# Substitutions in a minibinder against Archease

The target is Archease from Actinomycetota bacterium.

Target sequence: MECRIVEHTADIGIHVEADGADELFEGAAAGMFSIITDTSAVADREATEVSLEAGDTEGLMFKWLNELLYLADSRNVLFSRFEVSGVEAGRLHATAYGEGFDPARHTMNSEVKAATYHDLAVGREGGVWTATVIFDV

Starting binder sequence: MNEEELEEILELAFEYGATEKQFKRLLEAFEFMYERYEEYVEENEGYEEFDDEDYIDFFKTMVRMAGVPLKITDEQYLEIAKLLFDLFKNR

Predicted complex (target, then binder):
Amino acid sequence: MECRIVEHTADIGIHVEADGADELFEGAAAGMFSIITDTSAVADREATEVSLEAGDTEGLMFKWLNELLYLADSRNVLFSRFEVSGVEAGRLHATAYGEGFDPARHTMNSEVKAATYHDLAVGREGGVWTATVIFDV
Amino acid sequence: MNEEELEEILELAFEYGATEKQFKRLLEAFEFMYERYEEYVEENEGYEEFDDEDYIDFFKTMVRMAGVPLKITDEQYLEIAKLLFDLFKNR
Repeated sequence: MECRIVEHTADIGIHVEADGADELFEGAAAGMFSIITDTSAVADREATEVSLEAGDTEGLMFKWLNELLYLADSRNVLFSRFEVSGVEAGRLHATAYGEGFDPARHTMNSEVKAATYHDLAVGREGGVWTATVIFDV
Repeated sequence: MNEEELEEILELAFEYGATEKQFKRLLEAFEFMYERYEEYVEENEGYEEFDDEDYIDFFKTMVRMAGVPLKITDEQYLEIAKLLFDLFKNR
């Protein structure tokens, strides 16, 4: 799994490559939170479970990333590690690991307001799963 | 689902330049956020009245999430937002 940050105009996003769809979704979540904070400073202390479904893979990615943003904001937590399953079957079951926000240990780098459908792409090229996601910051 | 409201929202969205796919993504984004809004209200015992600015801000967020570049006034945002809220409240 590889992830890189992409920038164009005033927006920021990620491009992720992985050998499997579940790994791709793990990588996208990790990439998104690496924009938000220094994830190496986020301890893997609490687990939050997520279950989602969508009519297509792009919709599933949209819901996945926005659910994590919702949970992080509503519960005042940061996530640093993700375990995902079921993506190719059209359902996502996941566990997000992290801890409550601690201003003494955590730095908030960028606010990510939402993952957007703008130029959202999820697909498979030559046996490699890829995604591009643009964020509203 | 109120078909008259859905048709009115669709007509407004197309008038404002959205494609059919963009309209579908707008509804998906709105539904996602509306479900979380309902959860917030239930969990907080929170009576929370939206004023006009709240409706406009909610819908502007949904437009950005859907990737739909609407070039409309705040009054037009308010009109669509209230129709969408009524549509989803009565679903």

Every structure and binding outcome here comes from computation, not experiment.

## Design 1: p.Arg64Thr and p.Ile72Leu

Binder Arg64, in helix 3, forms a salt bridge with target Asp136, while binder Ile72 lies in a loop with no lasting target contact. With threonine and leucine in their places, the modelled interface is essentially unchanged in quality. Thr64 still rests against target Asp136, suggesting that the charge pair is dispensable. The starting design remains the running best.

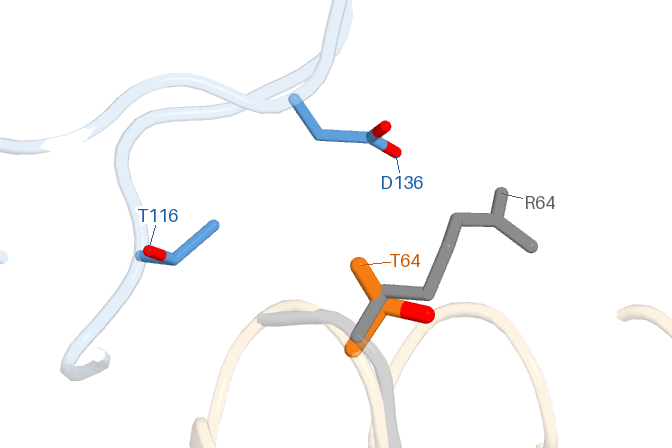
Binder p.Arg64Thr beside target Thr116 and Asp136, with the old side chain gray, the new one orange and target residues blue. Here and below, any dashes link polar atoms that lie close in one sampled model; the discussion ignores those that don't recur across predictions.

## Design 2: p.Glu28Asp, p.Arg64Lys and p.Met65Leu

Binder Glu28, in helix 2, hydrogen-bonds to target Tyr117. In helix 3, Arg64 pairs with target Asp136, and Met65 lies against target Phe62, Asn66 and Ala114. These conservative substitutions are predicted to weaken binding.

Asp28 and Lys64 keep their partners. Leu65 preserves a backbone hydrogen bond to target Tyr117 but no longer reaches target Phe62 or Asn66, so methionine's length may matter. Binder Arg25 and Phe32 also lose target Asp56 and Glu67, respectively.

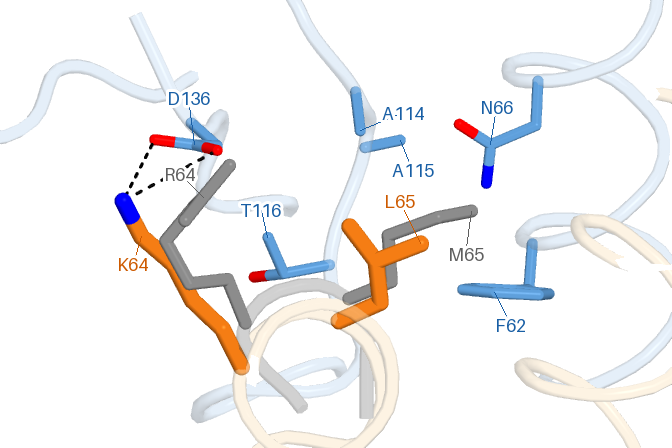
Binder p.Met65Leu and p.Arg64Lys with target Phe62, Asn66, Ala114 and Asp136.

## Design 3: p.Arg25His and p.Arg64Thr

Binder Arg25, in helix 2, forms salt bridges with target Asp56 and Glu58 and leans on target Tyr117; Arg64 pairs with target Asp136. Replacing both arginines is predicted to boost binding, and this becomes the running best.

His25 stays against target Tyr117 and Thr64 against target Asp136, without the salt bridges. The neutral result of Design 1 hints that His25 contributes, but it is not tested alone, and the contacts do not explain the gain.

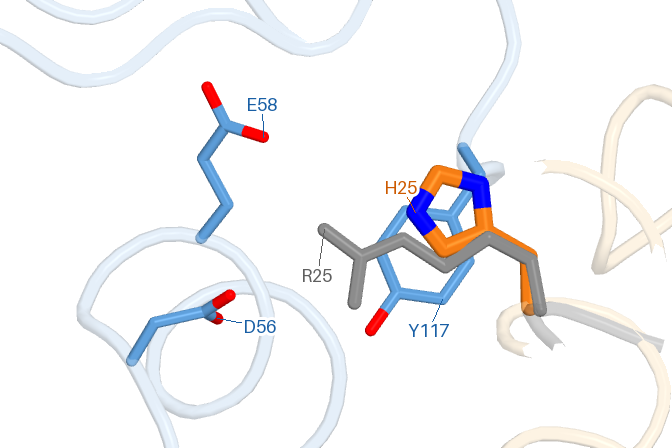
Binder p.Arg25His with target Asp56, Glu58 and Tyr117.

## Design 4: p.Glu28Lys, p.Ala29Val and p.Met65Val

Binder Glu28 bonds to target Tyr117, while its helix 2 neighbour Ala29 shares target Phe62 with Met65. The modelled interface deteriorates sharply. Lys28 gains a salt bridge to target Asp56 and Val29 reaches target Tyr117, but Val65 loses target Asn66 and binder Phe32 loses target Glu67. The new contacts may not offset the altered packing around a shorter residue 65.

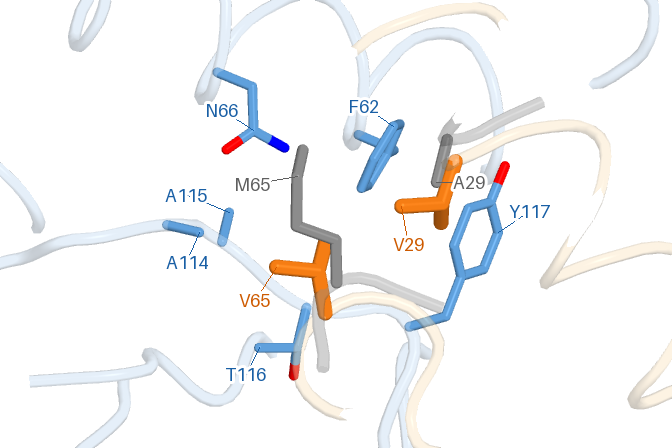
Binder p.Met65Val and p.Ala29Val near target Phe62, Asn66, Ala114 and Tyr117.

## Design 5: p.Glu28Leu, p.Thr64Asn and p.Ala66Pro

Target Tyr117 is hydrogen-bonded by binder Glu28 and grazed by Ala66 of binder helix 3, while Thr64 meets target Asp136. The substitutions are predicted to diminish binding greatly, and the binder cannot be placed reliably. Proline may distort the helix just beside binder Met65 and its backbone hydrogen bond, although the other substitutions could contribute.

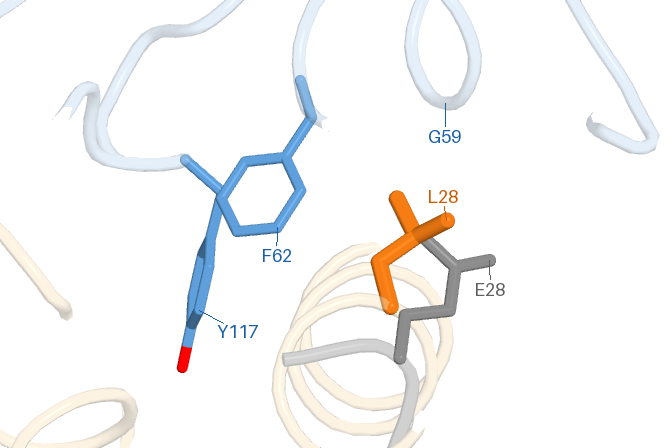
Binder p.Glu28Leu with target Gly59, Phe62 and Tyr117.

## Design 6: p.Glu28Phe, p.Phe32Tyr and p.Ala66Tyr

Binder Phe32, in helix 2, lies across target Lys63, Asn66 and Glu67; binder Glu28 and Ala66 both adjoin target Tyr117. Predicted binding weakens severely, leaving no trustworthy bound arrangement. New aromatic rings might crowd target Tyr117, or the added hydroxyl at position 32 might fit poorly.

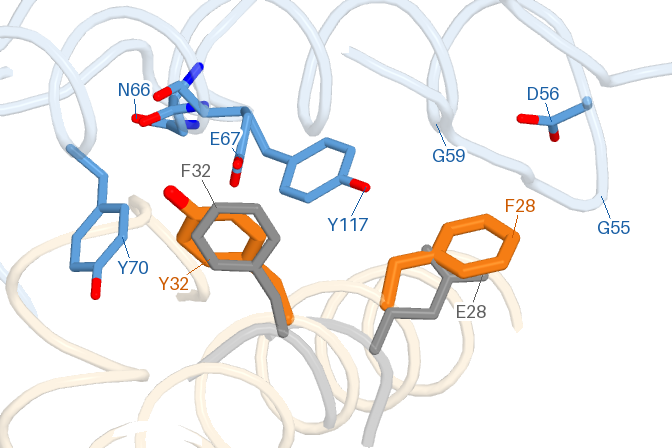
Binder p.Phe32Tyr and p.Glu28Phe among target Asp56, Asn66, Glu67, Tyr70 and Tyr117.

## Design 7: p.His25Met and p.Phe32Tyr

Binder His25 rests on target Tyr117, and Phe32 on the target helix bearing Lys63, Asn66 and Glu67. With this pair, the modelled interface deteriorates greatly and its geometry becomes uncertain. Tyr32 is shared with Design 6, which raises suspicion of its hydroxyl: burying a polar group without a partner is costly.

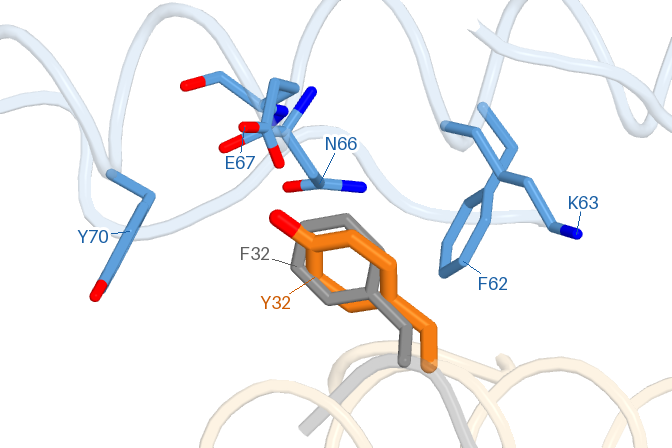
Binder p.Phe32Tyr with target Phe62, Lys63, Asn66, Glu67 and Tyr70.

## Design 8: p.Glu28Tyr, p.Phe32Leu and p.Arg36Lys

Along binder helix 2, Glu28 bonds to target Tyr117, Phe32 covers the target helix, and Arg36 pairs with target Glu67 while lying against target Tyr70. The combination is predicted to weaken binding substantially.

Tyr28 touches target Tyr117 without the hydrogen bond, and Lys36 keeps arginine's contacts. Leu32 meets target Phe62 and Asn66 but gives up target Lys63 and Glu67, suggesting that leucine cannot replace the broad ring.

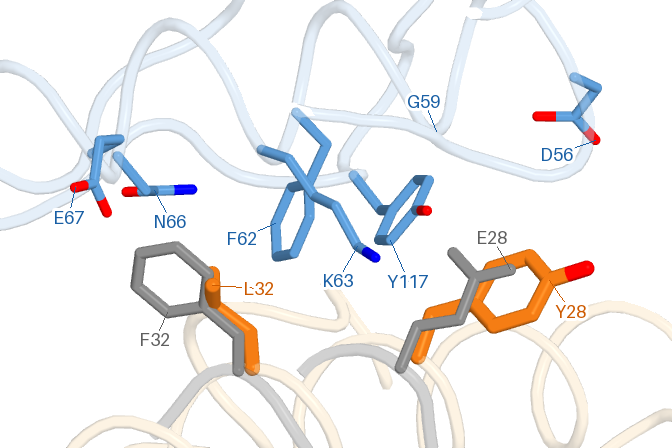
Binder p.Glu28Tyr and p.Phe32Leu near target Phe62, Lys63, Asn66, Glu67 and Tyr117.

## Design 9: p.Phe32Tyr, p.Met65Asn and p.Gly67His

Binder Phe32 and Met65 both contact target Asn66, and Gly67, in a binder loop, brushes target Tyr117 and His118. The modelled interface deteriorates drastically, with no dependable placement. Besides the recurring Tyr32, a short polar residue at 65 probably suits target Phe62 and Ala114 poorly, and losing glycine may restrict the loop.

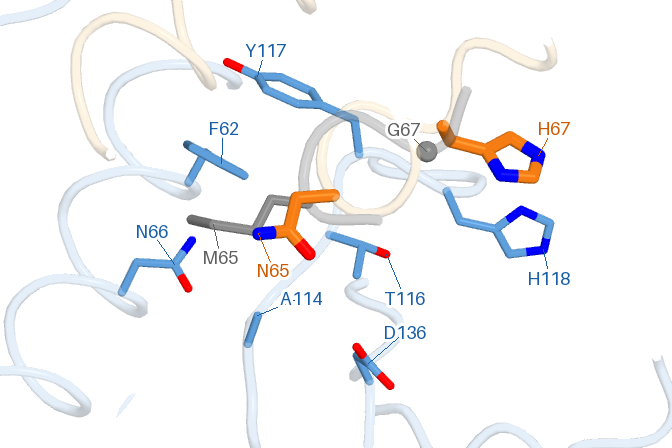
Binder p.Met65Asn and p.Gly67His with target Phe62, Ala114, Tyr117 and His118.

## Design 10: p.Ala29His and p.Phe32Tyr

Binder Ala29 sits against target Phe62, a helical turn from where Phe32 meets the target helix. Enlarging both is predicted to diminish binding sharply. No credible complex emerges, so crowding of target Phe62 by histidine is only a possibility, inseparable from the effect of Tyr32.

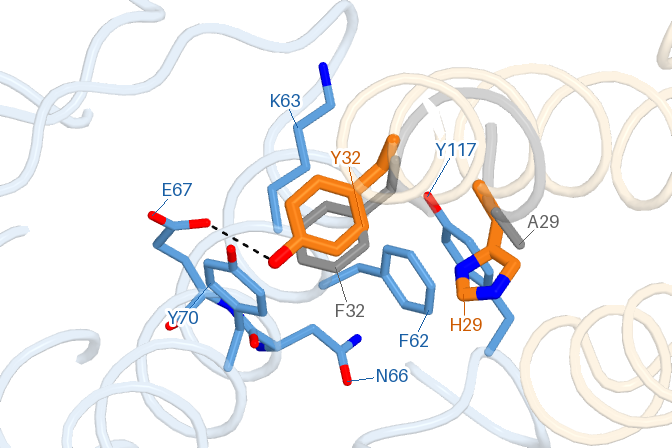
Binder p.Phe32Tyr and p.Ala29His beside target Phe62, Asn66, Glu67 and Tyr117.

## Design 11: p.Phe32Tyr and p.Thr64Phe

Binder Phe32 contacts target Lys63, Asn66 and Glu67, and binder Thr64 contacts target Asp136. Predicted binding diminishes steeply, and the binder's position is again unresolved. Every design containing Tyr32 behaves this way despite differing companion substitutions, which implicates the hydroxyl without isolating it.

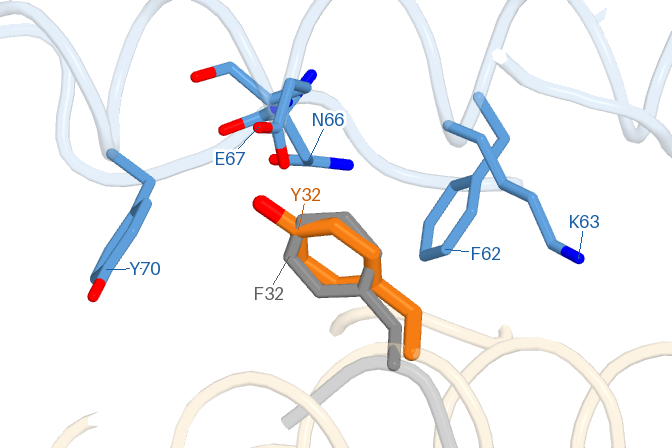
Binder p.Phe32Tyr against target Phe62, Lys63, Asn66, Glu67 and Tyr70.

## Design 12: p.His25Arg and p.Glu28Asn

Binder His25 and Glu28 both engage target Tyr117, by packing and hydrogen bonding respectively. With arginine restored and asparagine introduced, the modelled interface deteriorates.

Both new residues still contact target Tyr117, Arg25 pairs with target Glu58, and binder Glu31 gains a salt bridge to target Lys63. These contacts leave the decline unexplained, though, as in Design 3, the version richer in salt bridges fares worse.

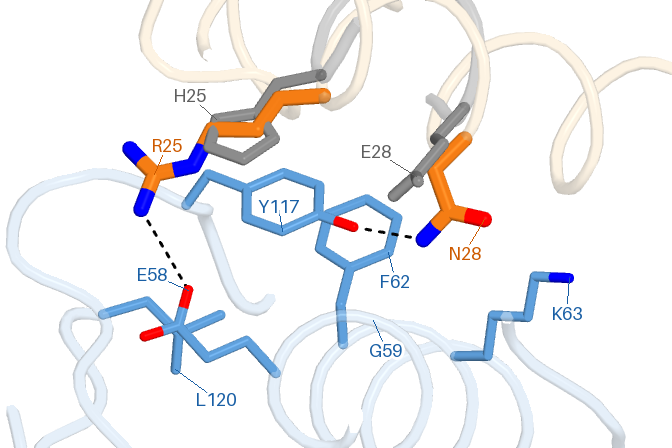
Binder p.Glu28Asn and p.His25Arg with target Glu58, Phe62, Lys63 and Tyr117.

## Design 13: p.Phe32Leu, p.Met65Phe and p.Ala66Glu

Binder Phe32 and Met65 meet the target around its Asn66, while binder Ala66 only skims target Tyr117. Together the substitutions are predicted to weaken binding greatly. The docking is too uncertain to yield contacts, but reshaping both large hydrophobic residues while adding a nearby charge plausibly spoils the fit.

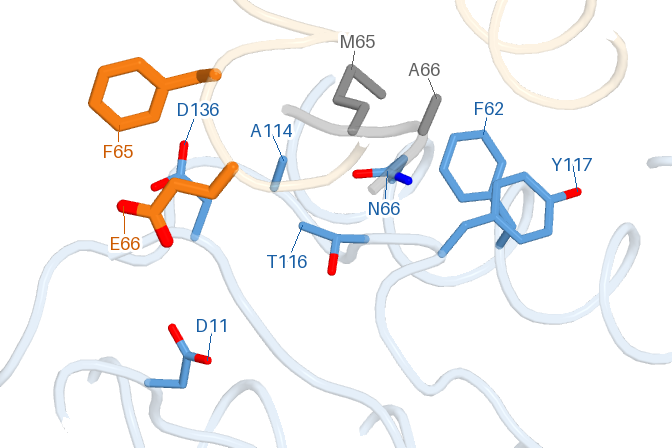
Binder p.Met65Phe and p.Ala66Glu, overlaid on the earlier design's pose, near target Phe62, Asn66, Ala114 and Tyr117.

## Design 14: p.Phe32Leu, p.Glu39Lys and p.Met65Tyr

Binder Phe32 and Met65 share target Asn66, and Glu39, in binder helix 2, lightly touches target Tyr70 in the running best. The modelled interface deteriorates.

Leu32 contacts target Phe62 and Asn66, and Lys39 remains marginal. Tyr65 keeps the backbone hydrogen bond but loses target Asn66, while binder Ala29 parts from target Phe62. A rigid ring may follow this surface less well than flexible methionine.

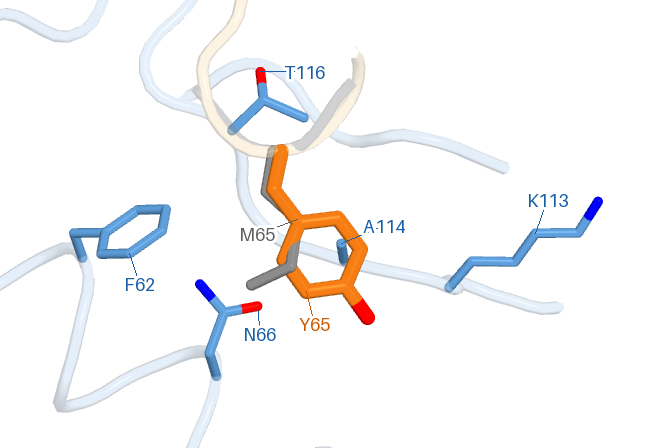
Binder p.Met65Tyr with target Phe62, Asn66, Lys113 and Ala114.

## Design 15: p.Arg36Lys, p.Thr64Leu and p.Met65Phe

Binder Arg36 engages target Glu67 and Tyr70, binder Thr64 meets target Asp136, and binder Met65 spans target Phe62, Asn66 and Ala114. This set is predicted to diminish binding.

Lys36 retains its partners, whereas Leu64 only grazes target Thr116 and Asp136. Phe65 misses target Asn66, binder Ala29 loses target Phe62, and binder Phe32 trades target Lys63 for Phe62. The resemblance to Design 14 suggests that an aromatic residue 65 disturbs neighbouring packing.

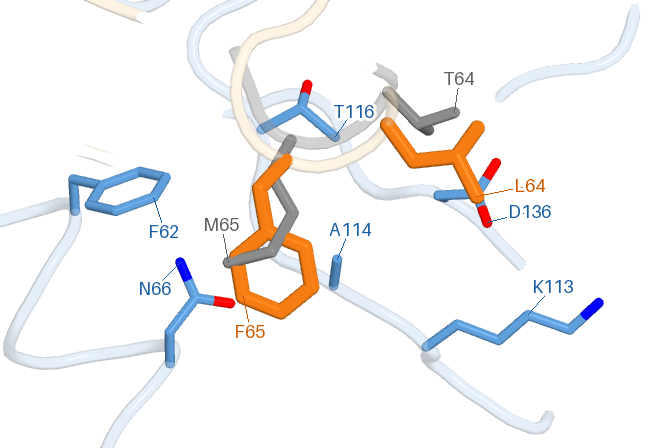
Binder p.Met65Phe and p.Thr64Leu near target Phe62, Asn66, Thr116 and Asp136.

## Design 16: p.His25Gln, p.Phe32His and p.Glu39Met

In binder helix 2, His25 leans on target Tyr117, Phe32 covers the target helix, and Glu39 just reaches target Tyr70. The modelled interface deteriorates severely, with no well-defined binding mode. A polar ring at 32 may be unwelcome, as tyrosine seems to be, although the substitutions cannot be separated.

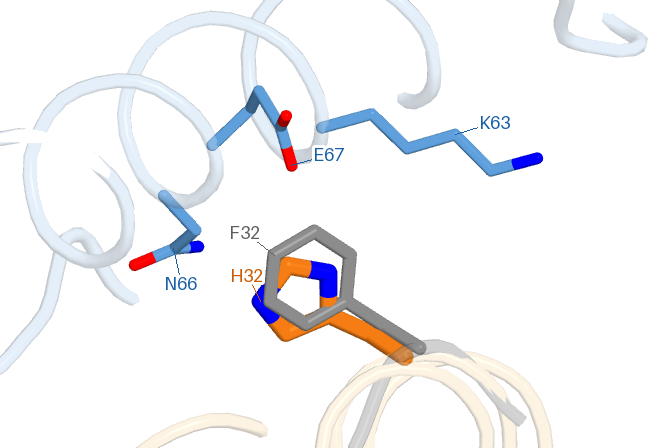
Binder p.Phe32His with target Lys63, Asn66 and Glu67.

## Design 17: p.Glu28Val, p.Arg36Lys and p.Val63Leu

Binder Glu28 hydrogen-bonds to target Tyr117, Arg36 engages target Glu67 and Tyr70, and Val63, in binder helix 3, makes no persistent target contact. The substitutions are predicted to strengthen binding, and all pass into the running best.

Val28 nestles against target Phe62 and Tyr117, Lys36 preserves arginine's contacts, and binder Glu31 gains a salt bridge to target Lys63. Leu63 stays off the interface. A compact hydrophobic group against the aromatic rings is a plausible explanation, though the credit belongs to the set.

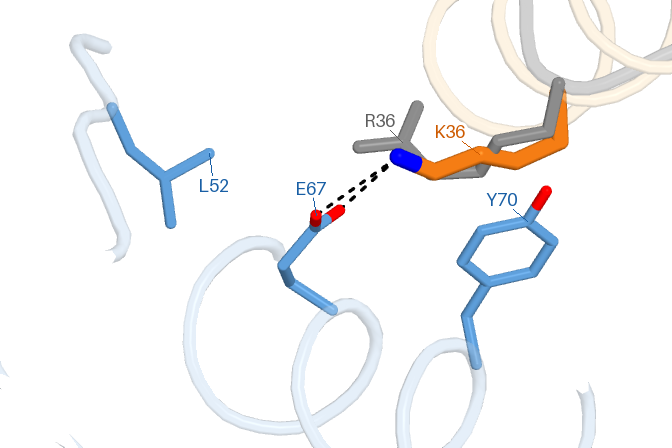
Binder p.Arg36Lys with target Leu52, Glu67 and Tyr70.

## Design 18: p.Ala29Val, p.Phe32Leu and p.Glu39Lys

Binder Ala29 touches target Phe62, binder Phe32 now rests on target Asn66 and Glu67, and binder Glu39 skims target Tyr70. Predicted binding weakens sharply.

Val29 adds target Tyr117 and Lys39 stays peripheral, but Leu32 contacts only target Phe62. Binder Met65 loses target Asn66, and binder Glu31 loses its salt bridge. Poorer coverage of the target helix is a likely cause.

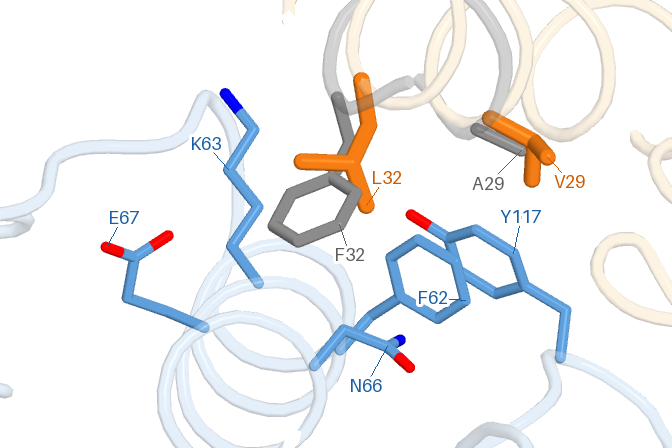
Binder p.Phe32Leu and p.Ala29Val among target Phe62, Asn66, Glu67 and Tyr117.

## Design 19: p.Glu5Leu, p.Leu10Lys and p.Glu48Arg

Binder Glu5 and Leu10 lie in helix 1 and Glu48 in a loop, none in sustained contact with the target. The modelled interface improves, making this the running best. The new residues also lack steady target contacts, so direct interactions do not explain the gain. An effect on the binder's fold or its less negative charge is conceivable.

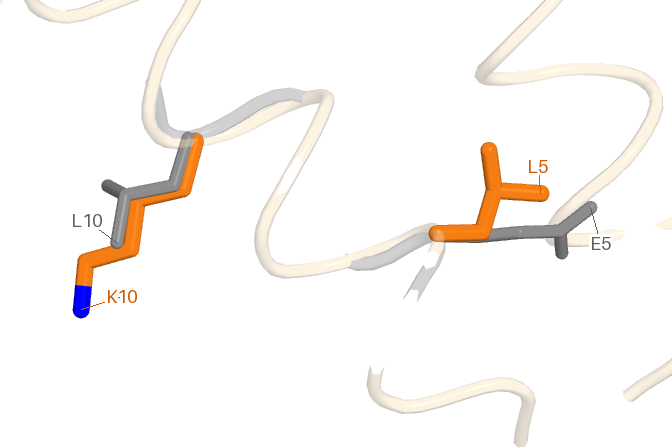
Binder p.Glu5Leu and p.Leu10Lys, with no target residue near enough to draw.

## The combined substitutions

Design 19 is the overall best, with predicted binding far stronger than at the start. It carries p.Glu5Leu, p.Leu10Lys, p.Arg25His, p.Glu28Val, p.Arg36Lys, p.Glu48Arg, p.Val63Leu and p.Arg64Thr, and its interface is modelled with confidence.

Final binder sequence: MNEELLEEIKELAFEYGATEKQFKHLLVAFEFMYEKYEEYVEENEGYREFDDEDYIDFFKTMLTMAGVPLKITDEQYLEIAKLLFDLFKNR

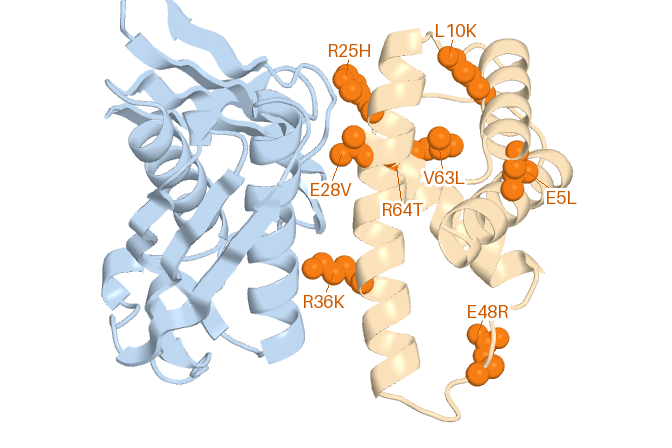
The final complex, with the target pale blue, the binder pale orange and side chains that differ from the start as orange spheres.

## What this target wants from a binder

The predictions favor a hydrophobic centre presented by binder helices 2 and 3. Phenylalanine at 32 covers target Asn66 and Glu67. Flexible methionine at 65 spans target Phe62, Asn66 and Ala114, while its backbone bonds to target Tyr117. Compact binder Val28 and Ala29 meet target Phe62, and binder His25 joins Val28 against target Tyr117.

Around this centre, the favored design pairs binder Lys24 with target Asp56, binder Glu31 with target Lys63, and binder Lys36 with target Glu67, the last lysine also lying along target Tyr70. Threonine suffices at binder position 64, and extra salt bridges do not guarantee stronger predicted binding.

The predictions argue against polar rings or leucine at binder position 32, shorter or aromatic replacements for Met65, larger residues at 29, and proline, tyrosine or glutamate at 66. Because the substitutions always come in groups, these preferences are inferences, best supported at positions 32 and 65.